Engineer: What is the target, and where is its binding site?

Analyst: It is a CHAP domain-containing protein from a Flavobacteriales bacterium, possibly just one domain of it. The site spans helices, strands and loops.

Engineer: Here is the target: MSLSRIIEAAENHFNAYQKDCSGYLKKVAGDLFIDLPNYNANGLYDYLAGSPEWENLGKGQAGMTLAVVRAFEGLLVVAAKKESGHGHVAIIVGVEKDGTPLGYWGSIAGIGKKNARLTNSWAKKKFADISYYAYLGVLV

And the starting binder, a nanobody: EVQLVESGGGLVQAGGSLRLFCAASGFTDRDGPTAWLRQAPGKRREWVALILSDDNKHYADSVKDRFTISRDNAKNTVSLQMNSLKPEDTAIYFCARQLEGGGVLWGQGTQVTVSS

A model of the two together, with the target as the first chain:
């Protein structure tokens, strides 16, 4: 799988799902033949954290660096944060020169973003608690 | 039109060194995020090194302390100095540059073969 195919899937579903962060992720993953359960963002967070198919890349600065390089390797990469009420998920596809990830996401509270700085998805003060996961597809 | 061209690959004995070059043309930004990746036969492509800014460099654990990524903005090139090469470093090496509109442009790759 390539980053170009991931971006194409993200572009294809954006208009239909830009107000639905978990639905958007599930549709993009489905195009890539990656099955995600029908959970909201908090449920997807728990699923990703417990799944042997998904590599936990960690949090904070180290997690962001691994997220970017896994996306460059052509893996589907998800940034996720659990919240009381509604959590949030975003697809990581790139990086700015300053190390800020670039992503695609839908937003329940507003309009989602395409290829945008992750600081538009979460306030910078919340970045230490964002977790990153990459799809490996290996069940060993 | 934007282009990336890798060079500097070849055959080298274990313990030897090579320097790879990634020449970029057509980009409006000379210091955009750039990575080296490699693909060995029968394996998926794996990340080797990433350069974001001059001092913001990251390496895969398998090459840390042996490989050095560098940028020459005057020549619009990114290079990879590879020291203490091992047979497991044998692969096609690709440079990848993030595009301004999104996505990643790949070079055609350069073969590195490390004999034991």
């Amino acid at each position: 799988m390539s980053l170009s195919r991931i971006i194409e899937a993200a572009e294809n579903h954006f208009n239909a799902y830009q107000k639905d962060c978990s639905g958007y992720l599930k549709k993009v993953a489905g195009d890539l033949f990656i099955d995600l359960p029908n959970y909201n963002a908090n449920g997807l967070y728990d699923y990703l954290a417990g799944s042997p198919e998904w590599e936990n890349l960690g949090k904070g600065q180290a997690g962001m660096t691994l997220a970017v390089v896994r996306a460059f390797e052509g893996l589907l990469v998800v940034a996720a944060k659990k919240e009381s009420g509604h959590g949030h998920v975003a697809i990581i596809v790139g990086v700015e020169k300053d190390g800020t990830p670039l992503g695609y996401w839908g937003s329940i509270a507003g309009i989602g973003k395409k290829n945008a700085r992750l600081t538009n998805s979460w306030a910078k003060k919340k970045f230490a608690d964002i977790s990153y996961y990459a799809y490996l597809g290996v069940l060993v | 039109e934007v282009q990336l061209v890798e060079s500097g690959g070849g055959l080298v004995q274990a313990g030897g060194s090579l320097r790879l070059f990634c020449a970029a043309s057509g980009f409006t930004d000379r210091d955009g995020p750039t990575a080296w990746l490699r693909q060995a036969p029968g394996k998926r492509r794996e990340w080797v090194a990433l350069i974001l800014s001059d001092d913001n460099k990251h390496y895969a654990d398998s090459v840390k302390d042996r490989f050095t990524i560098s940028r020459d903005n005057a020549k619009n090139t990114v290079s990879l100095q590879m020291n203490s090469l091992k047979p497991e470093d044998t692969a096609i090496y690709f440079c990848a540059r993030q595009l301004e509109g999104g996505g990643v442009l790949w070079g055609q790759g350069t073969q590195v073969t490390v004999s034991s």

Numbering runs sequentially along each chain, with no antibody scheme. How do they meet?

Analyst: The binder's CDR1 reaches target V95 and K97, its framework meets V69 and E73, CDR2 touches T65, V69 and V95, and CDR3 covers L3, F72 and G94. All structures and binding outcomes here are predictions, with no affinity measurements behind them.

Engineer: If D55G+V104F were the only difference from the starting binder, would predicted binding stay the same?

Analyst: No, it would decrease. In CDR3, F104 keeps valine's contacts with target L3 and F72 and adds V93 and G94. Position 55 in CDR2 makes no lasting contact either way, so the contacts don't explain the drop.

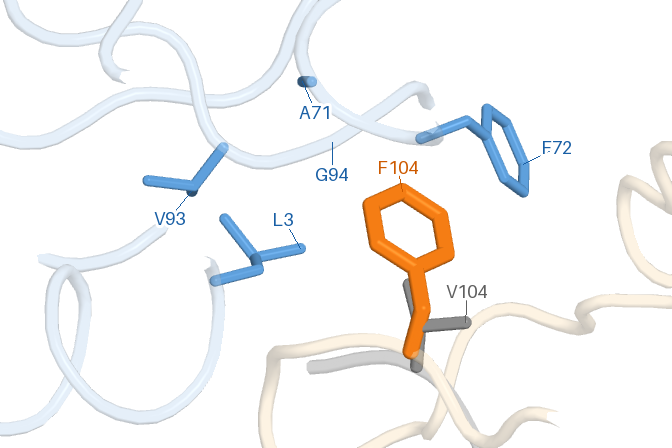
V104F beside target L3, F72, V93 and G94, with the old side chain gray, the new one orange and target residues blue. These views use one predicted model apiece and draw its polar contacts as dashes; the discussion ignores those that don't recur across predictions.

Engineer: Is Q98Y+E100S predicted to bind more strongly than the start, or more weakly?

Analyst: More weakly, with no reliable pose. In CDR3, E100 has no lasting contact, but Q98 lies against target F72 and G94 and hydrogen-bonds to V95's backbone. Bulky tyrosine may disturb that fit.

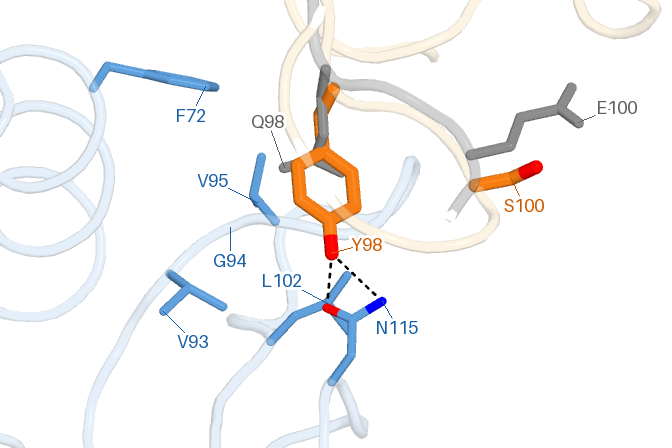
Q98Y+E100S near target F72, G94 and V95.

Engineer: Is P33N+H58T expected to bind worse?

Analyst: Yes, far worse, and its placement is uncertain. Binder P33 in CDR1 rests on target V95, and H58 in CDR2 on T65. Losing proline's rigidity or histidine's reach could be responsible.

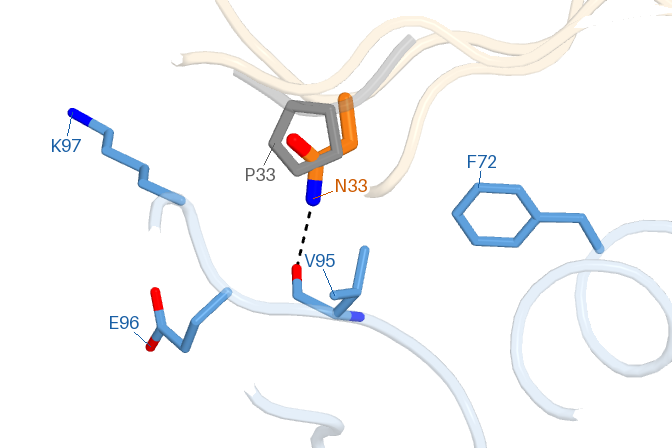
P33N near target V95, E96 and K97.

Engineer: Tell me whether H58I alone affects predicted binding.

Analyst: It seems to: binding weakens. Isoleucine still touches target T65, and new contacts appear elsewhere with K97 and G99, so the contacts leave this unexplained. Histidine's polar ring may suit that threonine better.

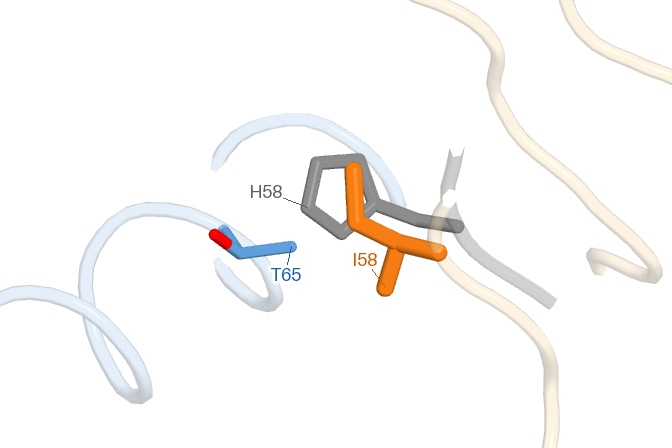
H58I beside target T65.

Engineer: With H58Y+V104A, would predicted binding hold steady?

Analyst: No, it would fall. Tyrosine keeps the contact with target T65. Small A104 retains target F72 but loses L3, perhaps underfilling that hydrophobic patch, although binder W106 now reaches F72. The start remains the best design so far.

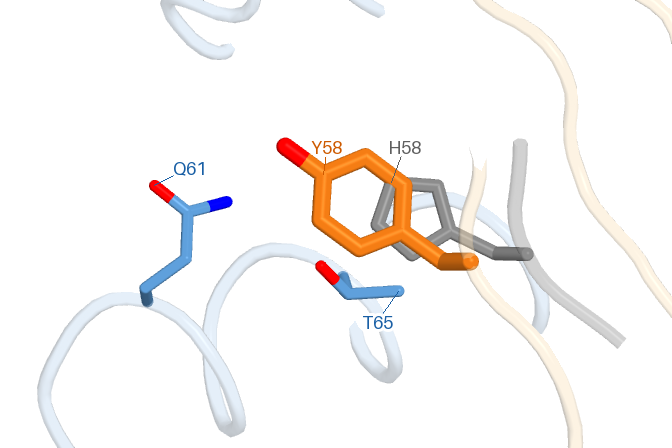
H58Y near target Q61 and T65.

Engineer: Which better describes S53G+V104F in the predictions, stronger or weaker?

Analyst: Far stronger, and it becomes the best design so far. In CDR2, S53 only grazes target K97, whereas G53 forms a backbone-to-backbone hydrogen bond with it, perhaps helped by glycine's flexibility. F104 trades target L3 for A71 and G94 while keeping F72, which binder L50 and A96 now also touch. Since V104F also appears in the weaker first step, its partner substitution evidently matters.

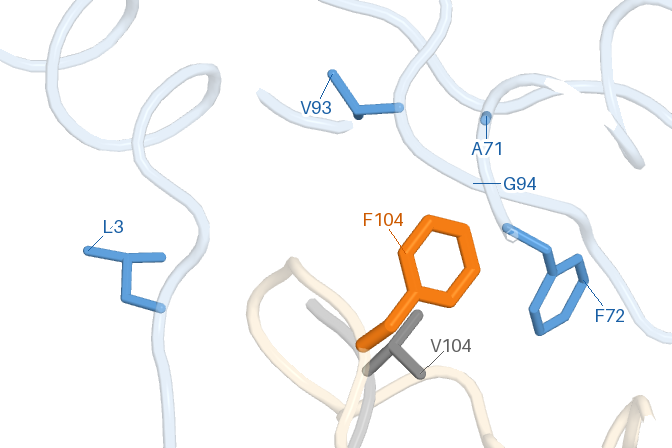
V104F among target A71, F72 and G94.

Engineer: From that new design, is G53S+F104N expected to bind worse?

Analyst: Yes, far worse, with no dependable pose. It restores the serine and puts a polar amide where phenylalanine meets target A71, F72 and G94. The start docks with that same serine, so N104 is the likelier problem.

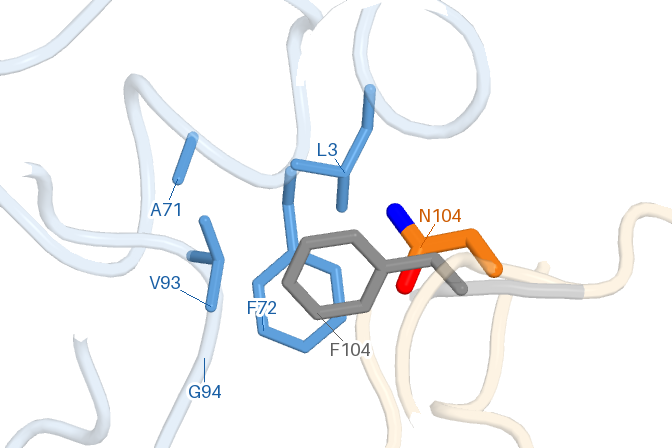
F104N near target A71, F72 and G94.

Engineer: Does L52W+F104Y affect predicted binding?

Analyst: It seems to: binding weakens sharply, and the pose is unresolved. Binder L52 in CDR2 sits against target G99, where tryptophan may be too large. Tyrosine also brings a hydroxyl to the nonpolar patch around target F72.

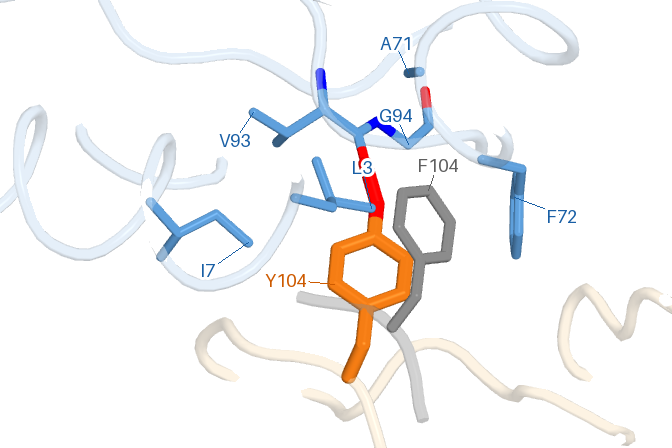
F104Y near target L3, A71 and F72.

Engineer: Would L52S+G103S leave predicted binding unchanged?

Analyst: No, it would drop steeply, leaving no trustworthy pose. One serine removes the leucine that covers target G99. The other replaces a CDR3 glycine that brushes target I7 and may let the loop turn. Either could matter.

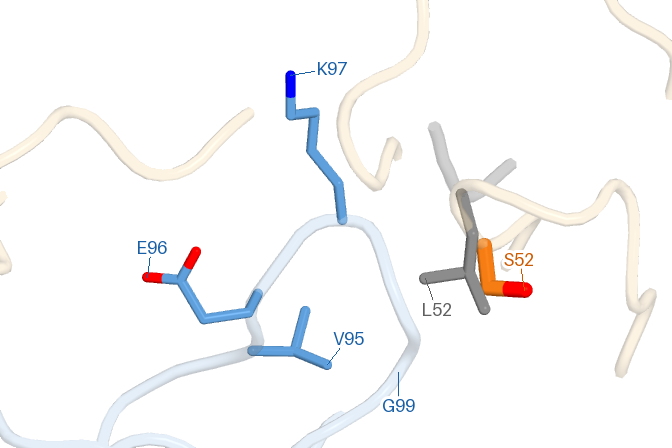
L52S near target K97 and G99.

Engineer: Is R30S a stronger or a weaker predicted binder?

Analyst: Neither; it is about equivalent. This CDR1 position has no lasting target contact with either residue, so its charge seems dispensable. The best design so far keeps R30.

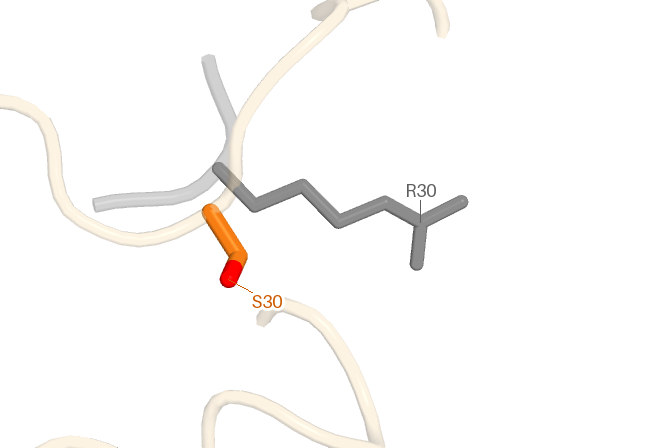
R30S, with no target residue close enough to draw.

Engineer: Is D29Y+G103M expected to bind worse?

Analyst: Yes, far worse. Binder D29 in CDR1 forms a salt bridge with target K97, while neutral tyrosine only skims E96 and K97. M103 loses glycine's light touch on target I7, and binder D31, A96 and F104 each shed a packing contact. The missing charge pair plausibly contributes.

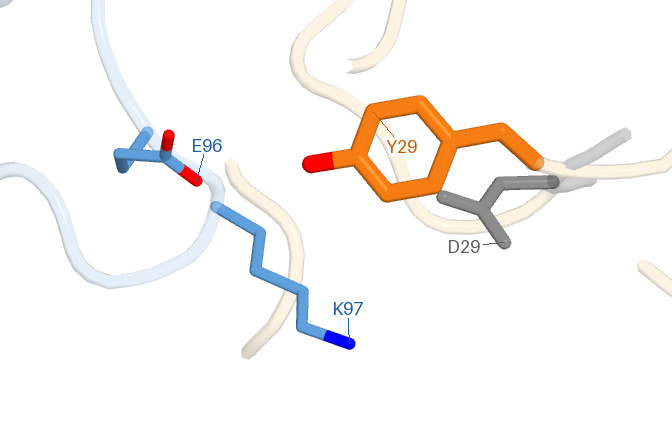
D29Y near target E96 and K97.

Engineer: Tell me whether G32L changes predicted binding.

Analyst: It seems to: binding improves, and this step is carried forward. In CDR1, glycine makes no lasting contact, whereas leucine lightly touches target K97, and binder Q98 now rests against target V95. With so little direct contact, leucine may act by steadying the loop.

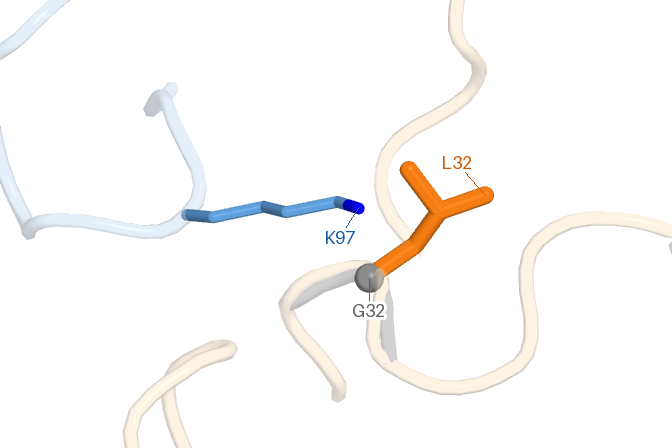
G32L beside target K97.

Engineer: With G102D+F104Y added to that, would predicted binding stay the same?

Analyst: No, it would fall sharply. G102 in CDR3 grazes target N115, but aspartate lands near target E11 and is probably repelled. F104 by now touches target L3, A71, F72, V93 and G94, and tyrosine keeps only L3 and F72. Both changes look unfavorable.

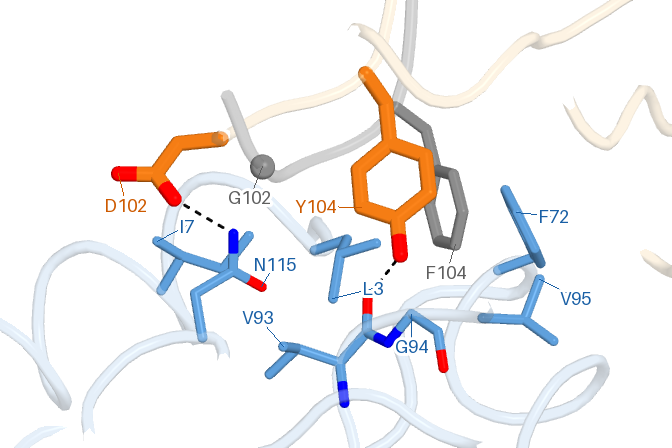
G102D+F104Y near target L3, F72 and N115.

Engineer: Is L52I predicted to be stronger or weaker?

Analyst: Weaker. The side chain shifts from target G99 to V95 and K97. Binder G53 loses its backbone hydrogen bond to K97, and new contacts from binder W106 don't make up the difference. Branching next to the backbone may displace CDR2.

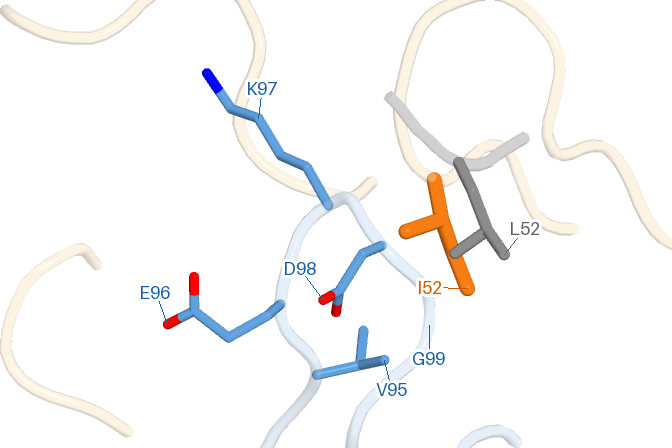
L52I near target V95, K97 and G99.

Engineer: Is D31G+L52R expected to bind worse?

Analyst: Yes, far worse, with no convincing pose. Glycine removes CDR1's other salt bridge to target K97, and arginine replaces the leucine on target G99 with a positive charge near that lysine. Both plausibly work against this site.

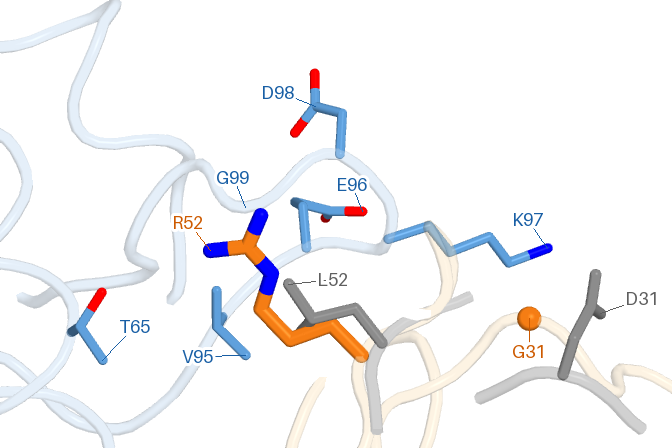
D31G+L52R near target K97, D98 and G99.

Engineer: Does P33I+G103V affect predicted binding?

Analyst: It seems to: binding weakens greatly, and docking is uncertain. Binder P33 now spans target V95, E96 and K97, while G103 brushes L3 and I7. Proline and glycine both shape loops, so branched replacements may distort CDR1 or CDR3.

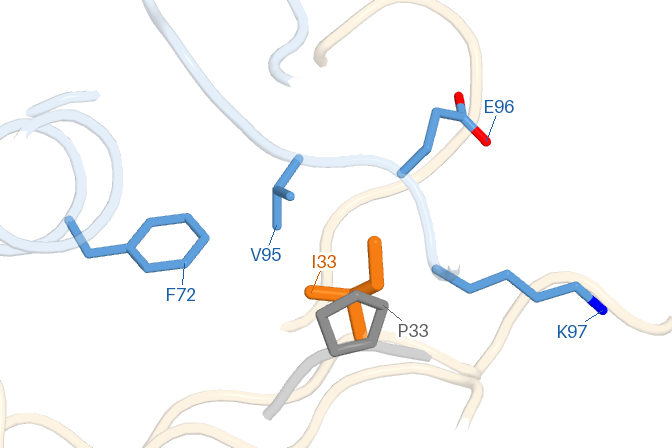
P33I near target V95, E96 and K97.

Engineer: Would predicted binding stay the same with P33K+F104M?

Analyst: No, it would decrease greatly, and no pose is reliable. Lysine replaces the proline beside target K97, possibly adding repulsion. Flexible methionine replaces the flat ring lying against target F72 and its neighbors. Their effects can't be separated.

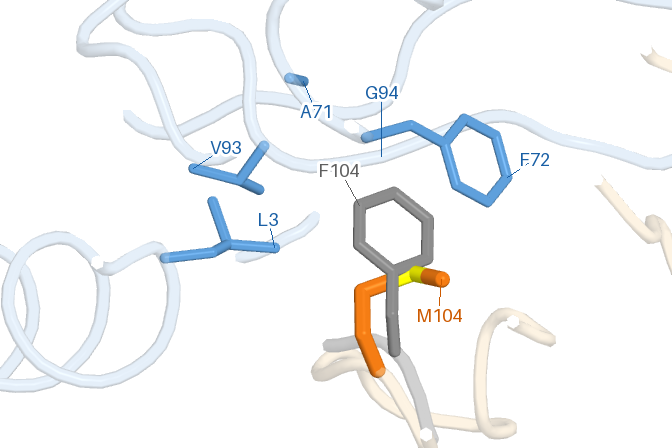
F104M laid onto the earlier design's pose, near target L3, A71 and F72.

Engineer: Which describes L99W+G102P in the predictions, stronger or weaker?

Analyst: Stronger, so both CDR3 substitutions are kept. Where glycine only grazes target N115, P102 nestles against both I7 and N115 and may stiffen the loop. Binder position 99 has no lasting contact before or after. The contacts point to proline, but no step isolates it.

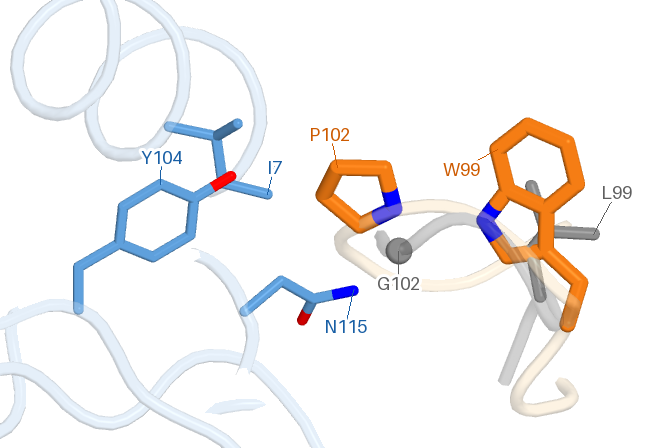
L99W+G102P near target I7, Y104 and N115.

Engineer: Which design is best overall?

Analyst: The one carrying G32L+S53G+L99W+G102P+V104F. It has a confident modelled interface and is predicted to bind far better than the start.

Its sequence is: EVQLVESGGGLVQAGGSLRLFCAASGFTDRDLPTAWLRQAPGKRREWVALILGDDNKHYADSVKDRFTISRDNAKNTVSLQMNSLKPEDTAIYFCARQWEGPGFLWGQGTQVTVSS

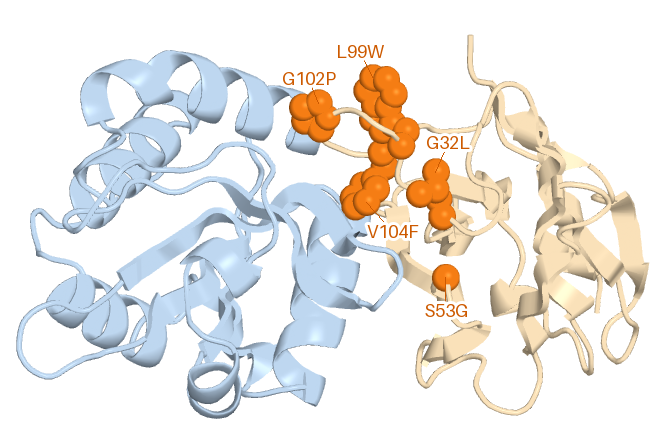
The final complex, with the target pale blue, the binder pale orange and side chains that differ from the start as orange spheres.

Engineer: So what does this target want from a binder?

Analyst: The predictions favor nonpolar cover around target F72, supplied by binder A35, L37, L50, A96 and the ring of F104. Binder W47 meets target V69 and E73, and compact P102 fits against I7 and N115.

Around target K97, they favor acidic side chains at binder 29 and 31, leucine at 32, proline at 33 and a backbone hydrogen bond from G53. They also favor keeping binder L52 against target G99, H58 against T65, and Q98 bonded to V95's backbone.

They disfavor isoleucine at binder 52 or 58. Less certainly, since these changes come in pairs, they argue against polar groups at 104, an acid at 102, positive charge near target K97, and replacing binder P33 or G103.